User: The target is the Pyridoxamine 5'-phosphate oxidase putative domain-containing protein from Nocardioidaceae.

Target sequence: MTAALVAESARRSRVCWLSYAYDEAGDRVRVEGRLVWHLWHEDALVVLSCPGPAEQVLPGIDRTGRVEVTMRSKDTKGRLLTWTGMVEVVEVGTASWSGHVEALLGVRLNLPDVDAAREDWAEHGIIVRIRPLPAPVG

Starting nanobody, numbered sequentially: QVQLVETGGGLVQAGGSLRLSCATSGFTFIFYVSGWYRQAPGKERELVASIIDDDDTNYADSVKGRFTISRDNAKNTISLEMNSLKPDDTAVYYCNIKPVGNDTGQNWGQGTQVTVSS

This is the structural model for those sequences.
């Protein structure tokens, strides 16, 4: 389970399953196997969370430090690959935010109004980068 | 205003083939899960086949190797090609579409009857 295999699998896939946990109101809430769409961008898995009937919502993704990512590896004939990533929230209003939004818009087809989406994502959205952590040595 | 219209059901003899089609319209999300479910009398609705976008497929064990799901994004059509049909495949078949990562967006068709005679 090498960094190259993770990067290639993430680059060649459009969806993955995320598992993570976060604290809410004194409880440890678990999210297990949530199917999401993603983009591999600048050596990280980029995921948008935004409320609304046409977008995906990842509860607590901005309050977790780590996530288990499962995806199909095209290099291993569709075998499932699971890896751990560190979560970093992209700050709205920065050049980094603008760059990630444009990259995500490049793959987010069927939007009737791209300018409205930019505004909605800035107002209500969360963008995270999930960077692979090194695999444990066997 | 999501609409799903199934066609292609009917009566067929065991060993025969049918192709179900589902015309989809009225949605604005790009990444979605499409599926065919079936419900026989007295049983719960069960997943038959699913496809994530147009590539990543999954099948119930009972239909694997006999059924093929596909999605044509240019025509907005979800298809289920059913071969080597058995009486146990008799059910109402429903198509379904939902956006990836949004549990409240599930949409169902009205269903089409498939009857396989022995």
């Amino acid at each position: 389970m090498t960094a190259a295999l993770v990067a290639e699998s993430a680059r060649r896939s459009r969806v993955c399953w995320l598992s993570y946990a976060y604290d809410e109101a004194g409880d440890r809430v678990r999210v297990e196997g949530r199917l999401v769409w993603h983009l591999w961008h600048e050596d990280a898995l980029v995921v948008l969370s935004c409320p609304g009937p046409a977008e995906q919502v990842l509860p607590g993704i901005d309050r977790t430090g780590r996530v288990e990512v499962t995806m199909r590896s095209k290099d291993t004939k569709g075998r499932l690959l699971t890896w751990t990533g560190m979560v970093e929230v992209v700050e709205v209003g920065t050049a980094s935010w603008s760059g990630h939004v444009e990259a995500l818009l490049g793959v987010r087809l069927n939007l009737p109004d791209v300018d409205a989406a930019r505004e909605d994502w800035a107002e209500h959205g969360i963008i995270v980068r999930i960077r692979p952590l090194p695999a444990p040595v066997g | 205003q999501v609409q799903l219209v199934e066609t292609g059901g009917g009566l067929v003899q065991a060993g025969g083939s049918l192709r179900l089609s589902c015309a989809t319209s009225g949605f604005t999300f790009i990444f979605y899960v499409s599926g065919w479910y079936r419900q026989a009398p007295g049983k719960e609705r069960e997943l038959v086949a699913s496809i994530i976008d147009d590539d990543d497929t999954n099948y119930a064990d009972s239909v694997k190797g006999r059924f093929t799901i596909s999605r044509d994004n240019a025509k907005n059509t979800i298809s289920l090609e059913m071969n080597s049909l058995k009486p146990d495949d008799t059910a109402v078949y429903y198509c379904n579409i939902k956006p990836v990562g949004n549990d409240t967006g599930q949409n169902w068709g009205q269903g089409t009857q498939v009857t396989v005679s022995s």

Model: All structures and binding outcomes here come from computed predictions, and none is measured.

User: What does F31S/I52F do to the starting nanobody?

Model: It is predicted to destabilize the complex severely, leaving no reliable binding arrangement. In the parent, binder Phe31 rests against target Arg14 and Trp37, and binder Ile52 against target Val15, Trp17 and Leu35. Serine removes an aromatic surface while phenylalanine may crowd the neighboring patch, so either could be responsible.

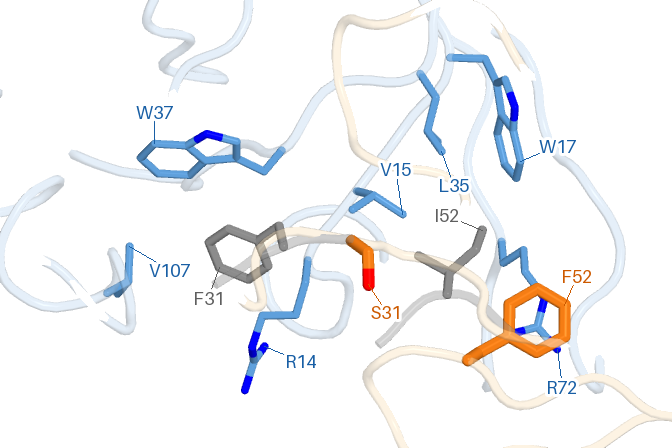
F31S/I52F near target Arg14, Val15, Trp17, Leu35 and Trp37, with old side chains gray, new ones orange and target residues blue. Each close-up shows one of several predicted models, with close polar atoms joined by dashes; the text goes by what most predictions agree on, which may be fewer bonds.

User: And F31W/G101L?

Model: Strong destabilization is predicted, again without a credible docked structure. Binder Gly101 in CDR3 normally hydrogen-bonds through its backbone to target Arg34, Leu35 and Val57. Such a close approach probably leaves little room for leucine, though the larger ring at binder position 31 may also contribute.

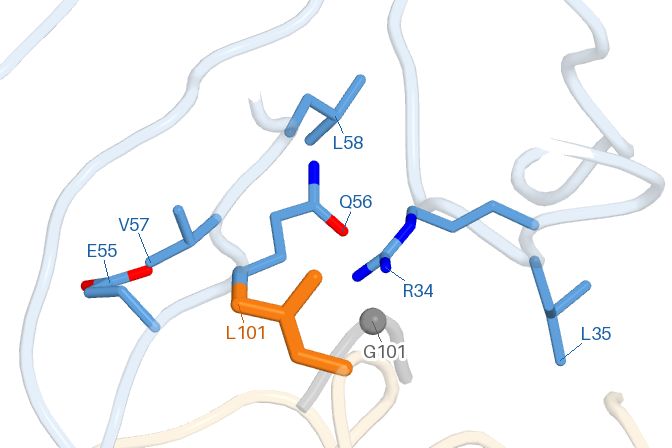
G101L beside target Arg34, Leu35 and Val57.

User: What about G101N alone?

Model: This mutation is predicted to destabilize the complex. Binder Asn101 touches target Gln56, but glycine's backbone bonds vanish, as do those from neighboring binder Asn102 to the target backbone at Gly52, Pro53 and Glu55. A side chain here seems to disrupt the fit of the loop.

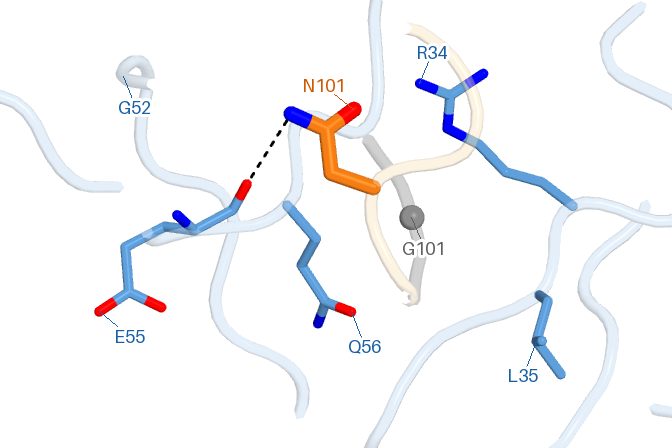
G101N among target Arg34, Leu35, Glu55 and Gln56.

User: How does I30T/V33F fare?

Model: The complex is predicted to be less stable. Binder Thr30 trades isoleucine's packing against target Arg108 and Leu109 for contact with Trp37 and a hydrogen bond to Arg108, while binder Phe33 finds no lasting partner. The nanobody shifts, its Tyr32 reaching target Val15 but its Phe31 leaving target Arg14 and Trp37. That loss may outweigh the gains.

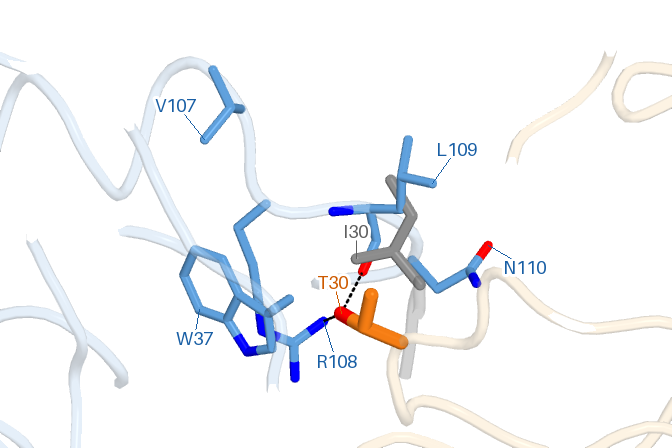
I30T near target Trp37, Arg108 and Leu109.

User: What happens with D56E/N102Y?

Model: The pair is predicted to destabilize the complex greatly, and no dependable placement emerges. Binder Asp56 in CDR2 had a salt bridge with target Arg72. Glutamate keeps the charge with a longer reach, whereas tyrosine is unlikely to reproduce binder Asn102's bonds to the target backbone. Their effects cannot be separated.

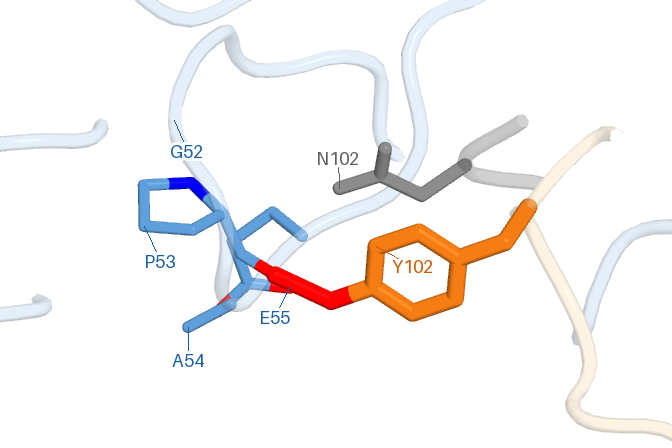
N102Y beside target Gly52, Pro53 and Glu55.

User: And N102S?

Model: It is predicted to destabilize the complex. Binder Ser102 makes no persistent contact, and binder Gly101 loses its bond to target Val57. Serine is probably too short to replace an amide that bonds to three target residues.

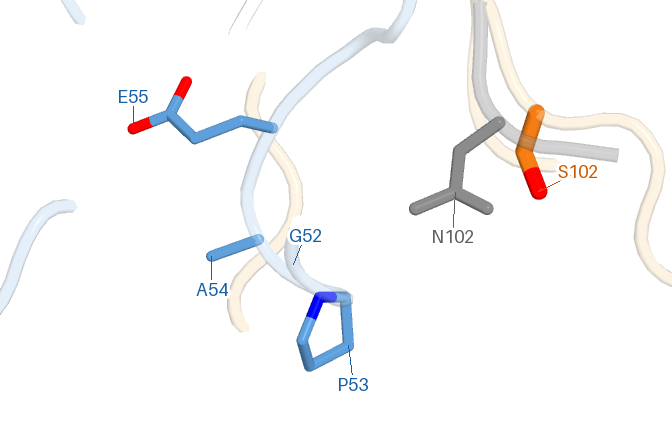
N102S next to target Gly52, Pro53 and Glu55.

User: What does F29Y/V100I do?

Model: Predicted stability is about unchanged, so the parent stays. Binder Tyr29 lies against target Ala54 as phenylalanine did, and binder Ile100 keeps valine's contacts with target Leu35 and Val36.

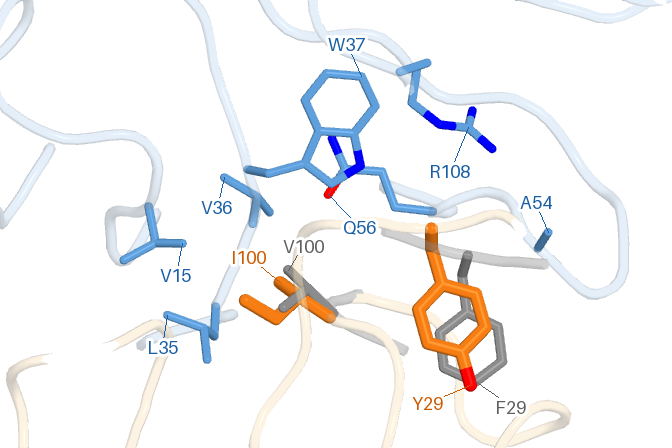
F29Y/V100I near target Leu35, Val36 and Ala54.

User: How about I30F/G101F?

Model: This design is predicted to destabilize the complex sharply, with no trustworthy bound structure. The result fits the idea that binder position 101 has no room for a side chain, although the new ring at binder position 30, near target Arg108 and Leu109, could matter too.

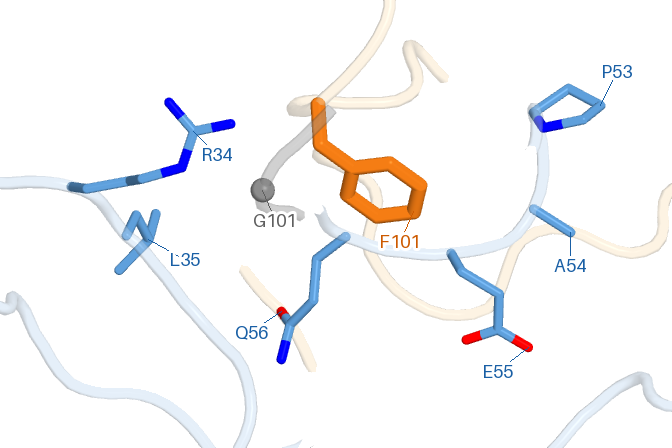
G101F among target Arg34, Leu35, Glu55 and Gln56.

User: What comes of I30D/I52V?

Model: Together they are predicted to stabilize the complex, making this the new parent. Binder Asp30 forms a salt bridge with target Arg14 and still touches Leu109, while the smaller binder Val52 retains only target Val15. Binder Thr28 moves its hydrogen bonding from target Arg108 to Asn110, and binder Phe31 gains target Val107. An acid plausibly suits this arginine-bearing surface, but neither mutation is tested alone here.

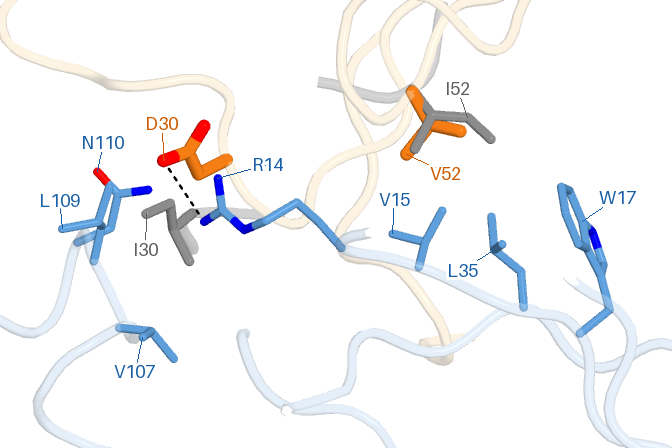
I30D/I52V near target Arg14, Val15 and Leu109.

User: What does F27Y/Y32H do to that parent?

Model: Stability is predicted to hold roughly level, and the pair is not kept. Binder Tyr27 meets target Ala54 and Pro112 instead of Asn110. Binder His32 has no steady partner, where tyrosine only grazed the target. Binder Asp30 swaps its salt bridge with target Arg14 for a backbone hydrogen bond and contact with target Arg108, so gains and losses may cancel.

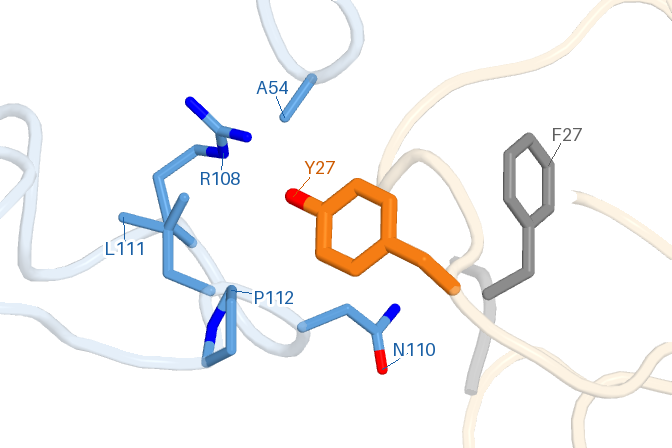
F27Y near target Ala54, Asn110 and Pro112, with the old binder overlaid on the new arrangement.

User: And G105T?

Model: The mutation is predicted to stabilize the complex and is carried forward. Binder Gly105 in CDR3 hardly reached target Pro53, whereas threonine sits against it and hydrogen-bonds to its backbone, probably adding an anchor. Elsewhere, binder Thr28 gains target Leu109 and gives up one bond to Asn110.

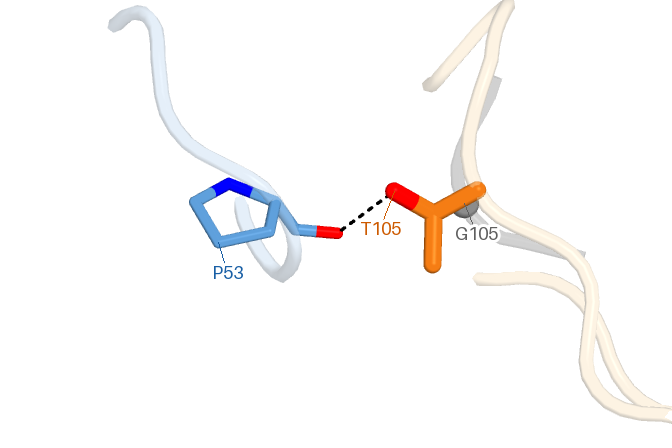
G105T beside target Pro53.

User: What if T105I follows?

Model: Isoleucine is predicted to destabilize the complex. Binder position 105 loses its hold on target Pro53, and binder Asp30 loses its salt bridge with target Arg14. Both side chains are branched, so threonine's hydroxyl or smaller size likely makes the difference.

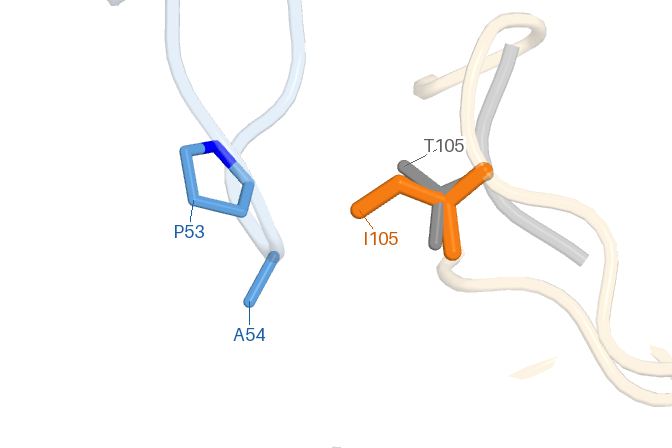
T105I near target Pro53 and Ala54.

User: What about D56N?

Model: A less stable complex is predicted. Binder Asp56 lay against target Trp17 and Arg72 and formed a salt bridge with the latter, while asparagine keeps only a hydrogen bond to Arg72. Binder Val52 also loses target Leu35, which it had regained. Since the two side chains have similar shapes, the charge appears to matter.

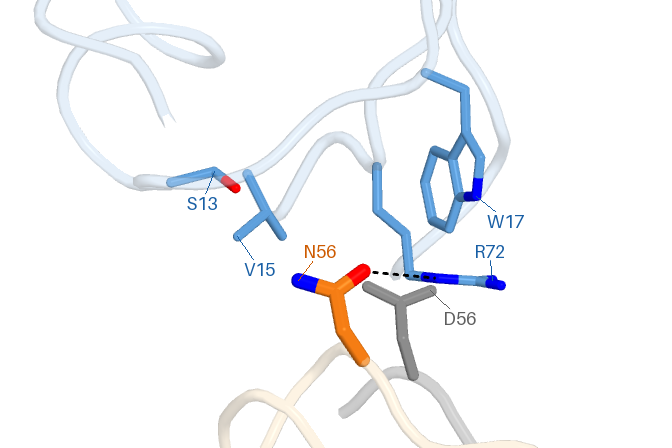
D56N beside target Trp17 and Arg72.

User: And T57Y?

Model: It is predicted to leave stability essentially the same and is not retained. Neither side chain at binder position 57 consistently reaches the target.

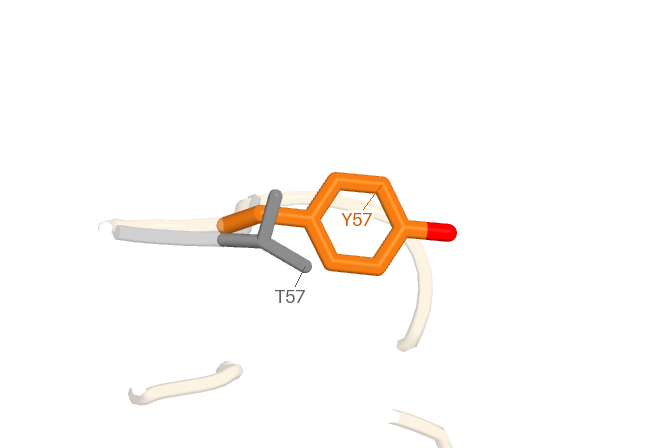
T57Y, with no target residue close enough to draw.

User: What does F29Y do by itself?

Model: In this parent it is predicted to stabilize the complex, and it is kept. Binder Phe29 had no steady contact by this stage, but Tyr29 lies against target Ala54 and bonds through its backbone to Asn110. Binder Asp30 gains a salt bridge with target Arg108 and a bond to the Leu109 backbone, while binder Phe27 and Thr28 shed contacts. CDR1 seems to resettle. The earlier neutral result included V100I and a different parent, so context may matter.

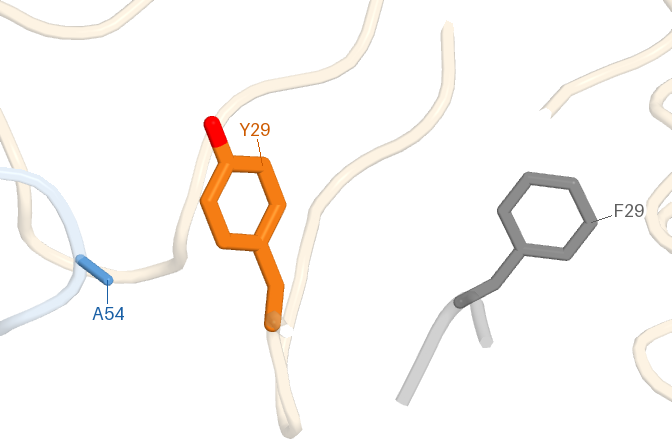
F29Y beside target Ala54, with the old binder overlaid on the new arrangement.

User: How does D30T fare?

Model: It is predicted to destabilize the complex. Binder Thr30 still bonds to the backbone of target Leu109, but lacks aspartate's salt bridge with Arg108 and hydrogen bonds to Asn110. Binder Tyr29 also loses its bond to target Asn110, suggesting that the carboxylate organizes this part of CDR1.

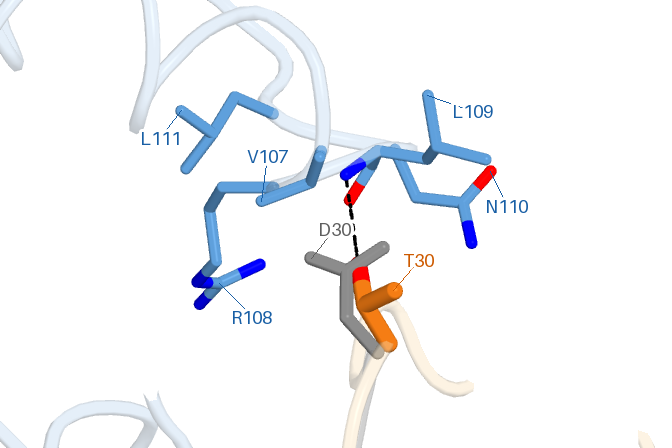
D30T near target Arg108, Leu109 and Asn110.

User: And Y29F/D30I?

Model: Restoring these two starting residues is predicted to destabilize the complex markedly. Both only skim the target, their bonds to its Arg108–Asn110 stretch disappear, and binder Phe31 loses target Val107 and Arg108. Isoleucine cannot supply aspartate's polar bonds, though the paired change leaves each mutation's share uncertain.

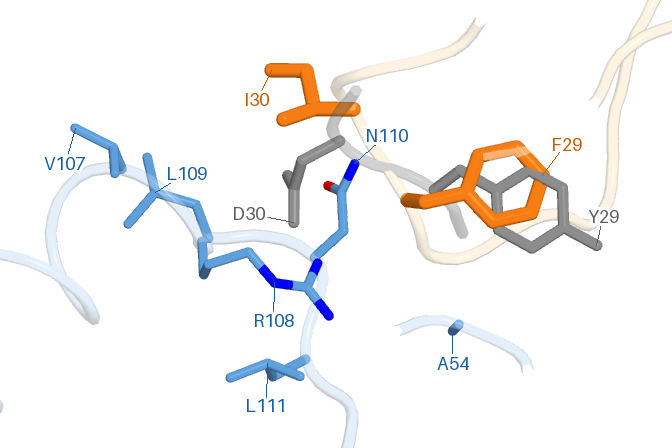
Y29F/D30I near target Ala54, Val107, Arg108 and Asn110.

User: Which design is best overall?

Model: The one carrying F29Y/I30D/I52V/G105T, which is predicted to form a far more stable complex than the start, with a confidently modelled interface.

Its sequence is: QVQLVETGGGLVQAGGSLRLSCATSGFTYDFYVSGWYRQAPGKERELVASIVDDDDTNYADSVKGRFTISRDNAKNTISLEMNSLKPDDTAVYYCNIKPVGNDTTQNWGQGTQVTVSS

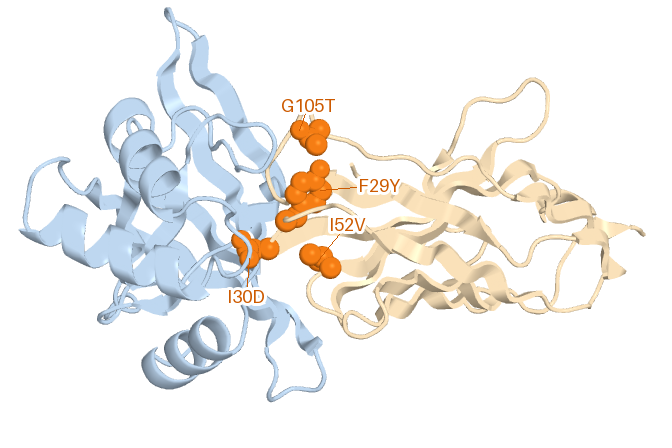
The whole final complex, with the target pale blue, the binder pale orange and the changed side chains as orange spheres.

User: What does this target want from a binder?

Model: In CDR1, the predictions favor Tyr29 against target Ala54, an acidic Asp30 engaging target Arg108 through Asn110, and aromatic Phe31 against target Arg14, Trp37, Val107 and Arg108.

In CDR2, they favor a compact hydrophobic residue at 52 for target Val15 and Leu35, with binder Asp53 and Asp55 pairing with target Lys74 and binder Asp56 with target Arg72.

In CDR3, they favor valine or isoleucine at 100 for target Leu35 and Val36, and Gly101 for close backbone pairing. Binder Asn102 and Thr105 bond to the target backbone around Pro53, and binder Asp103 pairs with target Arg34.

They argue against neutralizing binder Asp30 or Asp56, adding a side chain at 101, shortening Asn102 or replacing Thr105 with isoleucine. Bulkier residues at binder positions 31, 52 and 102 also look risky, though those appear only in paired mutations.